Engineer: How does a small helical binder hold a surface where charged side chains, leucines and exposed backbone sit side by side? That is the problem posed by this helix and loop on a GCAxxG_C_C family redox protein from Bacillota.

The target sequence is MTIEQSIRAQKAKENFNSGYNCSQSVLLAYEDYLQAKGLEPKTVLRMASPMGGGISRLREVCGAVSALCLLIGLTDGYDTPDDEKKKALYSKVQELVLQFQDCKGSIICRELLGLEQKHDQPTPSKRTKEYYAERPCADLCATAAAIFEENYHQELPKVPET

The starting 63-residue minibinder is QSLKARKLYYRKKYYKRFKAKEKQLKAEFKKKGIKSNKLFMREREKILEKVAKQRKAKLAELQ

The two are predicted to dock like this:
């Protein structure tokens, strides 16, 4: 499945272009899935909000990758001490996150943006036309969303036909 | 070795190749005093695409 063929990837890109951060953009593309799992989307968006900017502009793990991990956990996560379940989950996370890494060349925000410093100021960047034109973040969100969709398509709620 | 293990080996090999070329690009820009992040990211994307093409061709050989 290509990014151009992925409805979830397009929704994630739209969410980012609407002003959501990277992690929120990916998770909101799966709002119906969150609801099917009994989660309140607004609560999930609040919980995910620190992950933008590679953990609040520390420029570490990409927020889109963090959201991908949360979606994998929502589907295949373990909730008790269990080494076999842990191994299975970590194997799945590595499989999908390494696909993102192959596609984009890193999972680290500063590397994906070409930044040299590790810790940016907490002040958000303005969402100008130049911001969106110069940054790959909408595409990063689309990529993360497409990876989850391809690997978990059968678990997702069916999208109503128009 | 299994097909899965061979694919993983080459995935890692091509990622290493990309990172080496990315490091060379960053060093070149620093040496030349080129400060444009936009230009750096554009050249990085070209490298990423070239390495991805090489990876795809190699993985197709394993089929």
């Amino acid at each position: 499945m290509t990014i151009e063929q992925s409805i979830r990837a397009q929704k994630a890109k739209e969410n980012f272009n609407s002003g959501y951060n990277c992690s929120q953009s990916v998770l909101l593309a799966y709002e119906d899935y969150l609801q099917a799992k009994g989660l309140e989307p607004k609560t999930v968006l609040r919980m995910a909000s620190p992950m933008g900017g590679g953990i609040s502009r520390l420029r570490e793990v990409c927020g889109a990758v963090s959201a991908l991990c949360l979606l994998i956990g929502l589907t295949d996560g373990y909730d008790t001490p269990d080494d076999e379940k842990k191994k299975a989950l970590y194997s799945k996370v590595q499989e999908l996150v390494l696909q993102f890494q192959d596609c984009k060349g890193s999972i680290i925000c500063r590397e994906l943006l070409g930044l040299e410093q590790k810790h940016d100021q907490p002040t958000p960047s303005k969402r100008t036309k130049e911001y969106y034109a110069e940054r790959p973040c909408a595409d990063l969100c689309a990529t993360a969303a497409a990876i989850f969709e391809e690997n978990y398509h059968q678990e997702l709620p069916k999208v109503p036909e128009t | 070795q299994s097909l899965k293990a061979r694919k993983l080996y080459y995935r890692k090999k091509y990622y290493k190749r990309f990172k080496a070329k990315e490091k060379q690009l960053k060093a070149e820009f620093k040496k030349k005093g080129i400060k444009s992040n936009k230009l750096f990211m554009r050249e990085r994307e070209k490298i990423l695409e070239k390495v991805a093409k090489q990876r795809k061709a190699k993985l197709a050989e394993l089929q």

Analyst: None of these binders has been made or assayed, so structures and outcomes alike are predictions. The binder's first helix lays Arg11, Tyr15, Phe18 and Lys19 along the target from Leu98 to Glu111. Its second helix contributes Asn37, Met41, Arg44, Leu48 and Arg55, spanning target Gly114 back to Asp102. Every residue mentioned with a number above 63 is the target's. Each step mutates the baseline, the best design so far, and is compared with it.

Engineer: What does p.Tyr15His do?

Analyst: It is predicted to be beneficial and becomes the baseline. Tyrosine lies against target Gln101 and Gly105 and hydrogen-bonds to the glycine's backbone. Histidine keeps only the Gln101 contact. The smaller ring may fit more comfortably, but the contacts alone don't explain the gain.

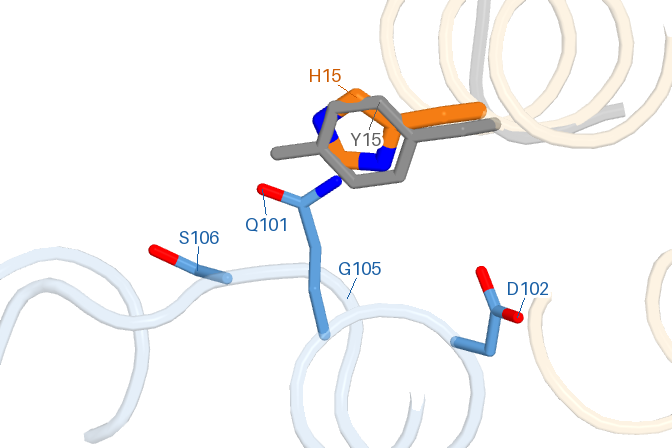
Binder p.Tyr15His near Gln101 and Gly105, with the old side chain gray, the new one orange and target residues blue. In every panel, a dashed line is a polar contact in that particular model; the discussion ignores those that don't recur across predictions.

Engineer: And p.Arg11Ala/p.Leu48Glu?

Analyst: Computed binding goes down sharply, and the binder has no reliable placement. Arg11 normally rests on target Leu98 and forms a salt bridge with Asp102, while Leu48 sits against Cys103 and Lys104. Removing a charge pair or putting a carboxylate into a close-packed spot could each be costly.

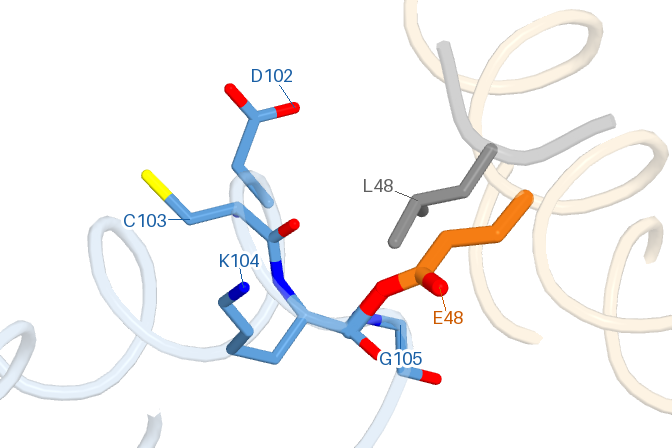
Binder p.Leu48Glu beside target Cys103 and Lys104.

Engineer: How about p.Arg11Met/p.Arg55Leu?

Analyst: That scores below the baseline. Met11 lies against target Leu98, Gln99 and Asp102, and Leu55 still touches Asp102. But both arginines' salt bridges to that aspartate disappear, as does Arg55's hydrogen bond to its backbone. Nonpolar contact seems a poor substitute beside a carboxylate.

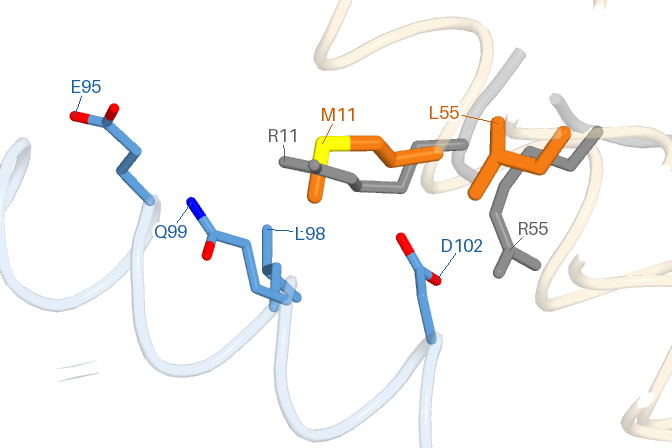
Binder p.Arg11Met/p.Arg55Leu around target Leu98, Gln99 and Asp102.

Engineer: What happens with p.Lys19Arg/p.Leu48Ala?

Analyst: The pair is predicted to be strongly deleterious, leaving the docking uncertain. Arginine keeps the charge that Lys19 offers target Glu111, whereas alanine removes most of the side chain that meets Cys103 and Lys104. I suspect the alanine, though the two aren't separated here.

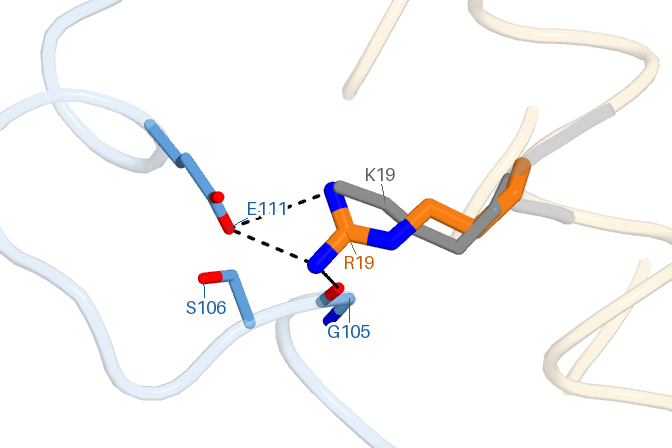
Binder p.Lys19Arg near target Glu111.

Engineer: What about p.Leu48Tyr?

Analyst: It scores far below the baseline, again without a dependable pose, and this time position 48 alone is responsible. A bulky phenol may not fit where leucine meets target Cys103 and Lys104. Together with the glutamate and alanine variants, that suggests a need for a medium-sized nonpolar side chain.

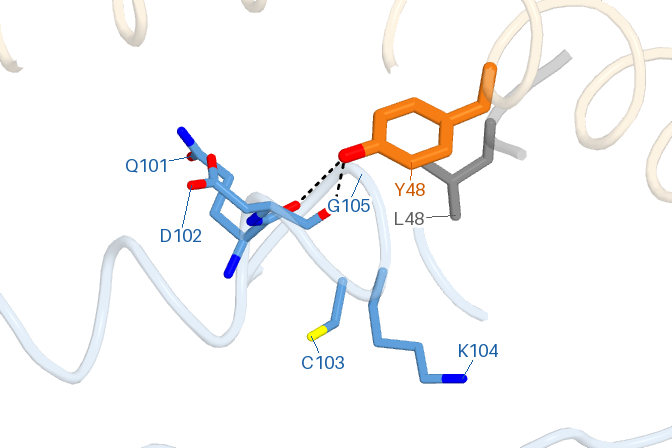
Binder p.Leu48Tyr beside target Cys103, Lys104 and Gly105.

Engineer: Where does p.Asn37Val/p.Arg55Glu land?

Analyst: It is predicted to diminish binding. Valine still touches target Gly114 but cannot make asparagine's hydrogen bond to the Leu113 backbone. Glu55 puts a negative charge near Asp102, replacing attraction with likely repulsion. Either could account for the drop.

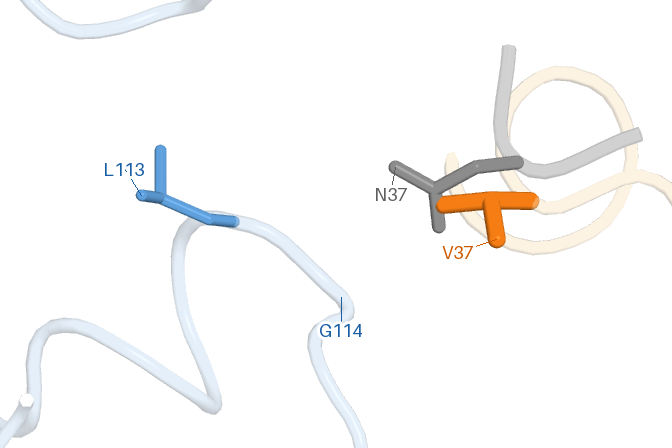
Binder p.Asn37Val by target Leu113 and Gly114.

Engineer: And p.Arg55Ala?

Analyst: It is predicted to be neutral, so the baseline stays. Alanine gives up the salt bridge, backbone hydrogen bond and packing with target Asp102 at little apparent cost. Perhaps Arg11 satisfies that carboxylate well enough. That hints that position 11 mattered more when both arginines were replaced.

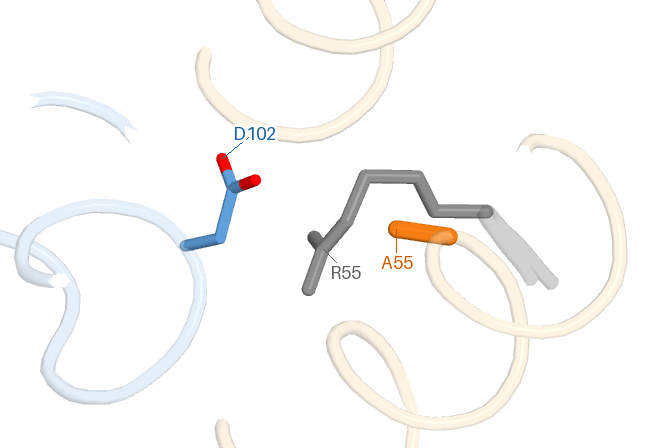
Binder p.Arg55Ala opposite target Asp102.

Engineer: What comes of p.Arg11Phe/p.Lys19Gly?

Analyst: Computed binding falls a long way. Phe11 touches target Asp102 but loses Leu98 and the salt bridge, Gly19 cannot pair with Glu111, and binder Arg55 loses its backbone hydrogen bond. Glycine may also loosen the first helix, so there are several plausible causes.

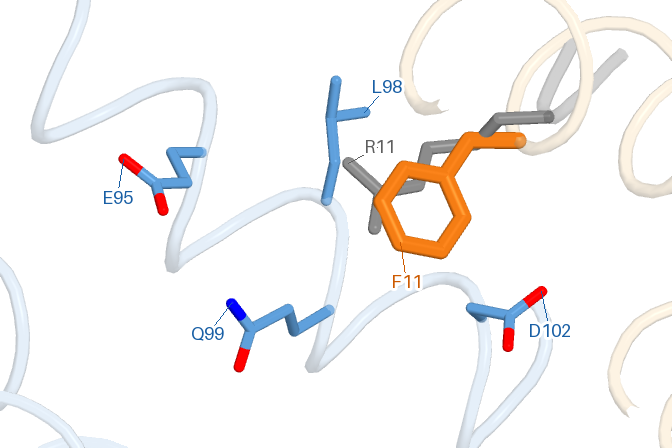
Binder p.Arg11Phe near target Leu98 and Asp102.

Engineer: How does p.Arg11Tyr fare?

Analyst: It is predicted to be deleterious. Tyrosine keeps the packing on target Leu98 and Asp102, binder Lys4 gains a salt bridge to Glu95, and Leu48 reaches Gly105. Yet the salt bridge from position 11 is gone, along with Arg55's backbone hydrogen bond. I infer that this position needs positive charge as well as bulk.

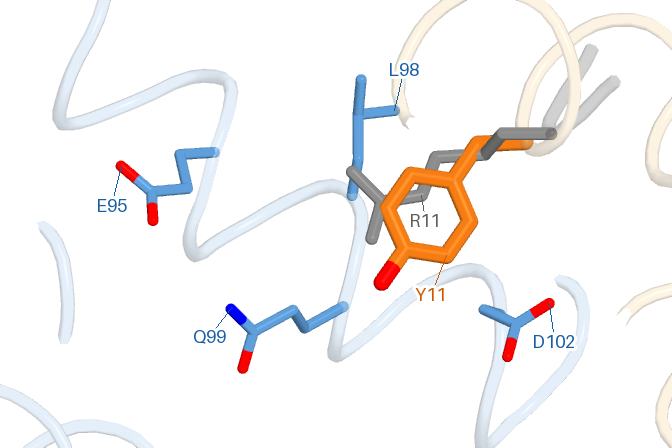
Binder p.Arg11Tyr among target Glu95, Leu98 and Asp102.

Engineer: What does p.Leu8Gln change?

Analyst: Computed binding stays about level, and the mutation isn't kept. Leu8, on the first helix, only grazes target Leu98, and glutamine makes no lasting contact. There seems to be little to lose.

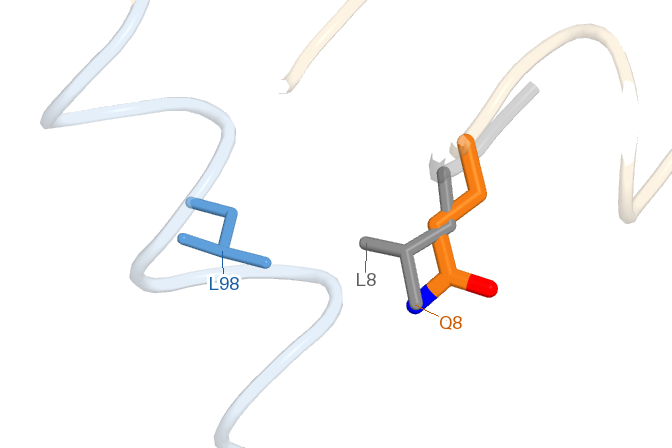
Binder p.Leu8Gln near target Leu98.

Engineer: And p.Lys4Tyr/p.Asn37His?

Analyst: The pair scores below the baseline. Lys4 just brushes target Ser91, while Tyr4 hydrogen-bonds to Gln94. His37, however, loses the bond to the Leu113 backbone and hardly reaches Gly114. The valine variant also lacks that bond, suggesting asparagine's compact amide suits this spot, though neither mutation appears alone.

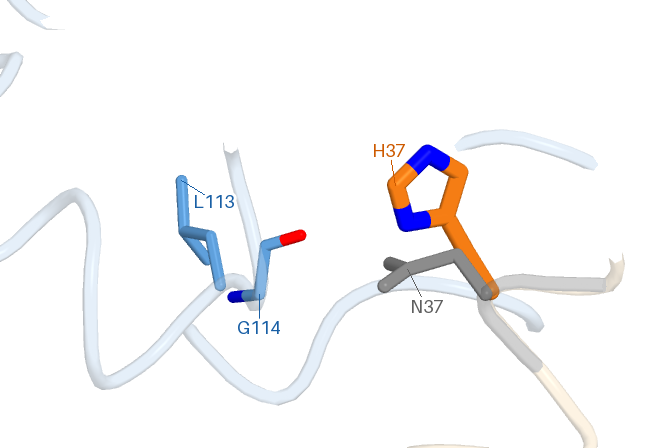
Binder p.Asn37His by target Leu113 and Gly114.

Engineer: What about p.Leu8Met/p.Lys26Arg?

Analyst: It is predicted to boost binding, and both mutations enter the baseline. Flexible Met8 settles against target Leu98. Farther along the first helix, Lys26 has no stable partner, but Arg26 hydrogen-bonds to the Gly114 backbone, lies against Glu116 and forms a salt bridge with it. Arginine's reach and multiple hydrogen-bond donors plausibly suit this loop, but the credit can't be divided between the mutations.

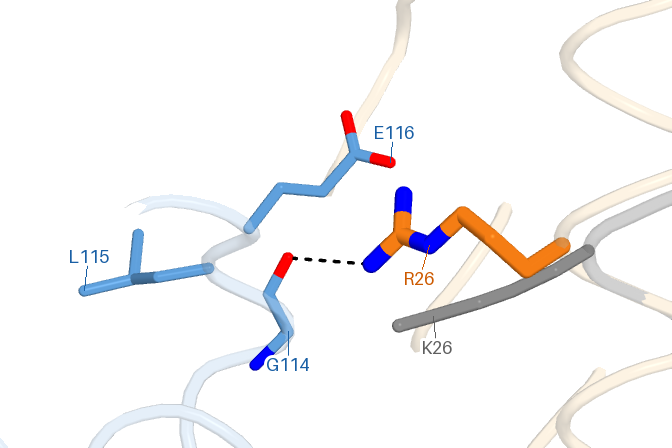
Binder p.Lys26Arg beside target Gly114, Leu115 and Glu116.

Engineer: What is the effect of p.Met41Gly?

Analyst: Computed binding drops steeply. Methionine's packing against target Leu113 vanishes, and binder Asn37 loses its hydrogen bond to the same residue. Met41 probably holds this part of the interface in place, and glycine may weaken the second helix too.

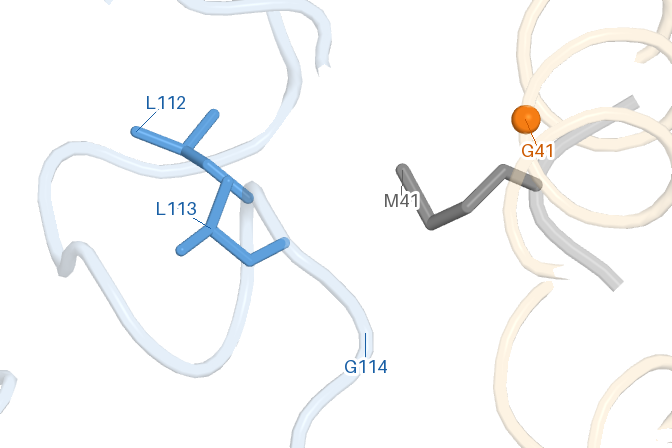
Binder p.Met41Gly opposite target Leu112, Leu113 and Gly114.

Engineer: How about p.Arg11Glu/p.Arg44His?

Analyst: That scores far below the baseline, and the binder shifts. Glu11 loses hold of target Leu98 and Asp102, as like charges might suggest. His44 trades arginine's bond to the Lys104 backbone for backbone bonds to Glu111 and Gly114. Binder His15 and Phe18 move from Gln101 and Gly105 to Glu111, Asn37 meets Glu134, and Met8 leaves Leu98. The new contacts apparently don't make up for the old arrangement.

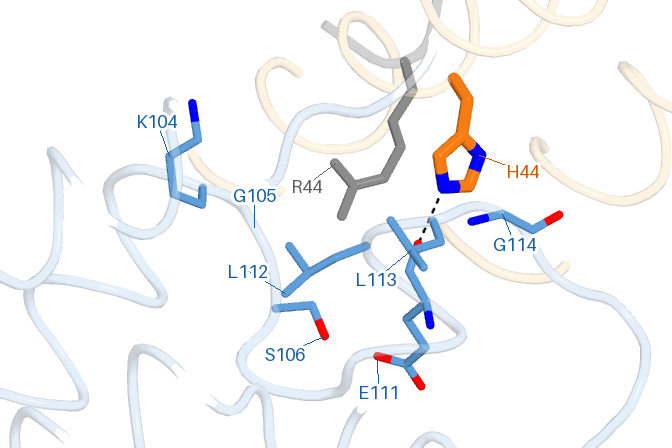
Binder p.Arg44His near target Lys104, Glu111 and Gly114.

Engineer: And p.Leu59Trp?

Analyst: Computed binding goes up, so Trp59 joins the baseline. Leucine, near the end of the second helix, has no regular target contact, and tryptophan only skims Asp102. So faint a contact doesn't explain the improvement.

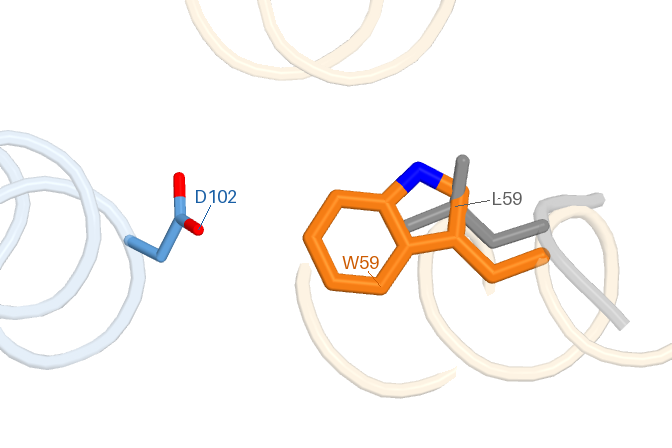
Binder p.Leu59Trp near target Asp102.

Engineer: What does p.Arg11Val/p.Arg26Phe give?

Analyst: It is predicted to diminish binding greatly. Val11 and Phe26 still touch target Asp102 and Glu116 respectively, but both salt bridges go, as does the bond to the Gly114 backbone. Neither binder position 8 nor 11 now packs against Leu98. Binder Lys4 pairs with Glu95, seemingly too little compensation for leaving those carboxylates beside nonpolar groups.

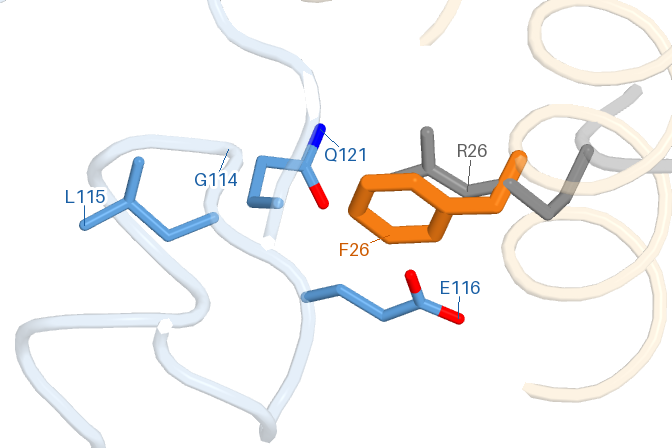
Binder p.Arg26Phe beside target Gly114 and Glu116.

Engineer: What about p.Met41Asp?

Analyst: It is predicted to be deleterious. Aspartate leaves target Leu113 and makes only glancing contact with Glu134 and Pro136. Binder Asn37 loses its backbone bond, and Arg26 loses its packing and salt bridge with Glu116. As with glycine, removing the nonpolar side chain seems to unsettle the neighboring polar contacts.

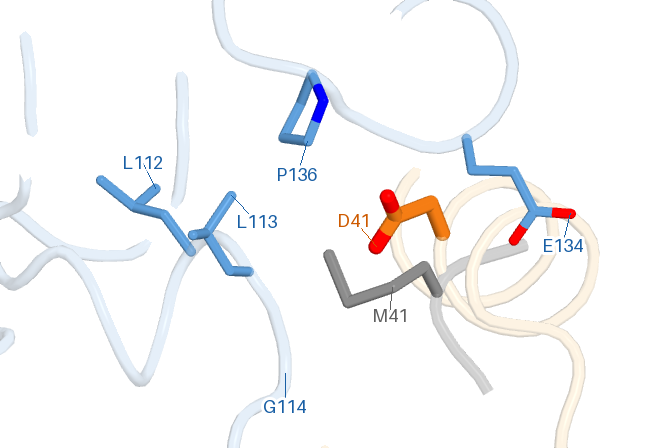
Binder p.Met41Asp with target Leu113, Glu134 and Pro136.

Engineer: Which design comes out best overall?

Analyst: The one carrying p.Leu8Met/p.Tyr15His/p.Lys26Arg/p.Leu59Trp. Its predicted binding is far above the starting design's, and its interface is modelled with confidence.

Its sequence is QSLKARKMYYRKKYHKRFKAKEKQLRAEFKKKGIKSNKLFMREREKILEKVAKQRKAKWAELQ

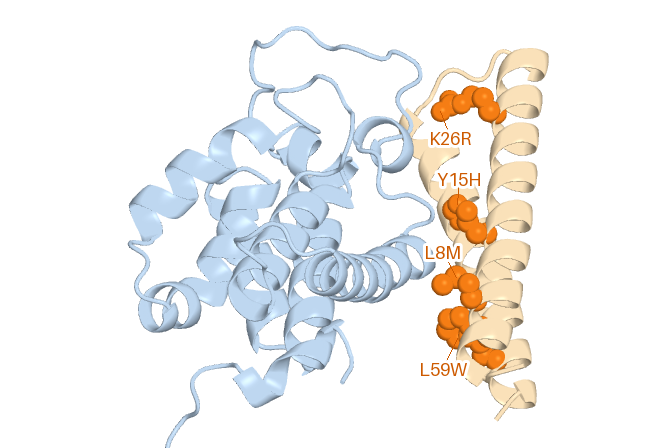
The whole final complex, with the target pale blue, the binder pale orange and side chains that differ from the start as orange spheres.

Engineer: So what does this target want from a binder?

Analyst: The predictions favor a nonpolar center flanked by positive charges. On the binder, Leu48 against target Lys104 and Met41 against Leu113 supply that center, with Phe18 and Phe40 covering Gly105 and Gly114. Arg11 should face Asp102, the clearest charge requirement. Lys19 pairs with Glu111 and Arg26 with Glu116, while Asn37 and Arg44 bond to the backbone of Leu113 and Lys104, though those four change only alongside other mutations.

At the edges, the predictions favor histidine over tyrosine at 15 and tryptophan at 59, with Met8 fitting against Leu98. Position 55 tolerates alanine. They argue against uncharged or acidic replacements at 11, glycine or aspartate at 41, a large ring at 48, and probably shrinking that leucine or placing any negative charge near target Asp102.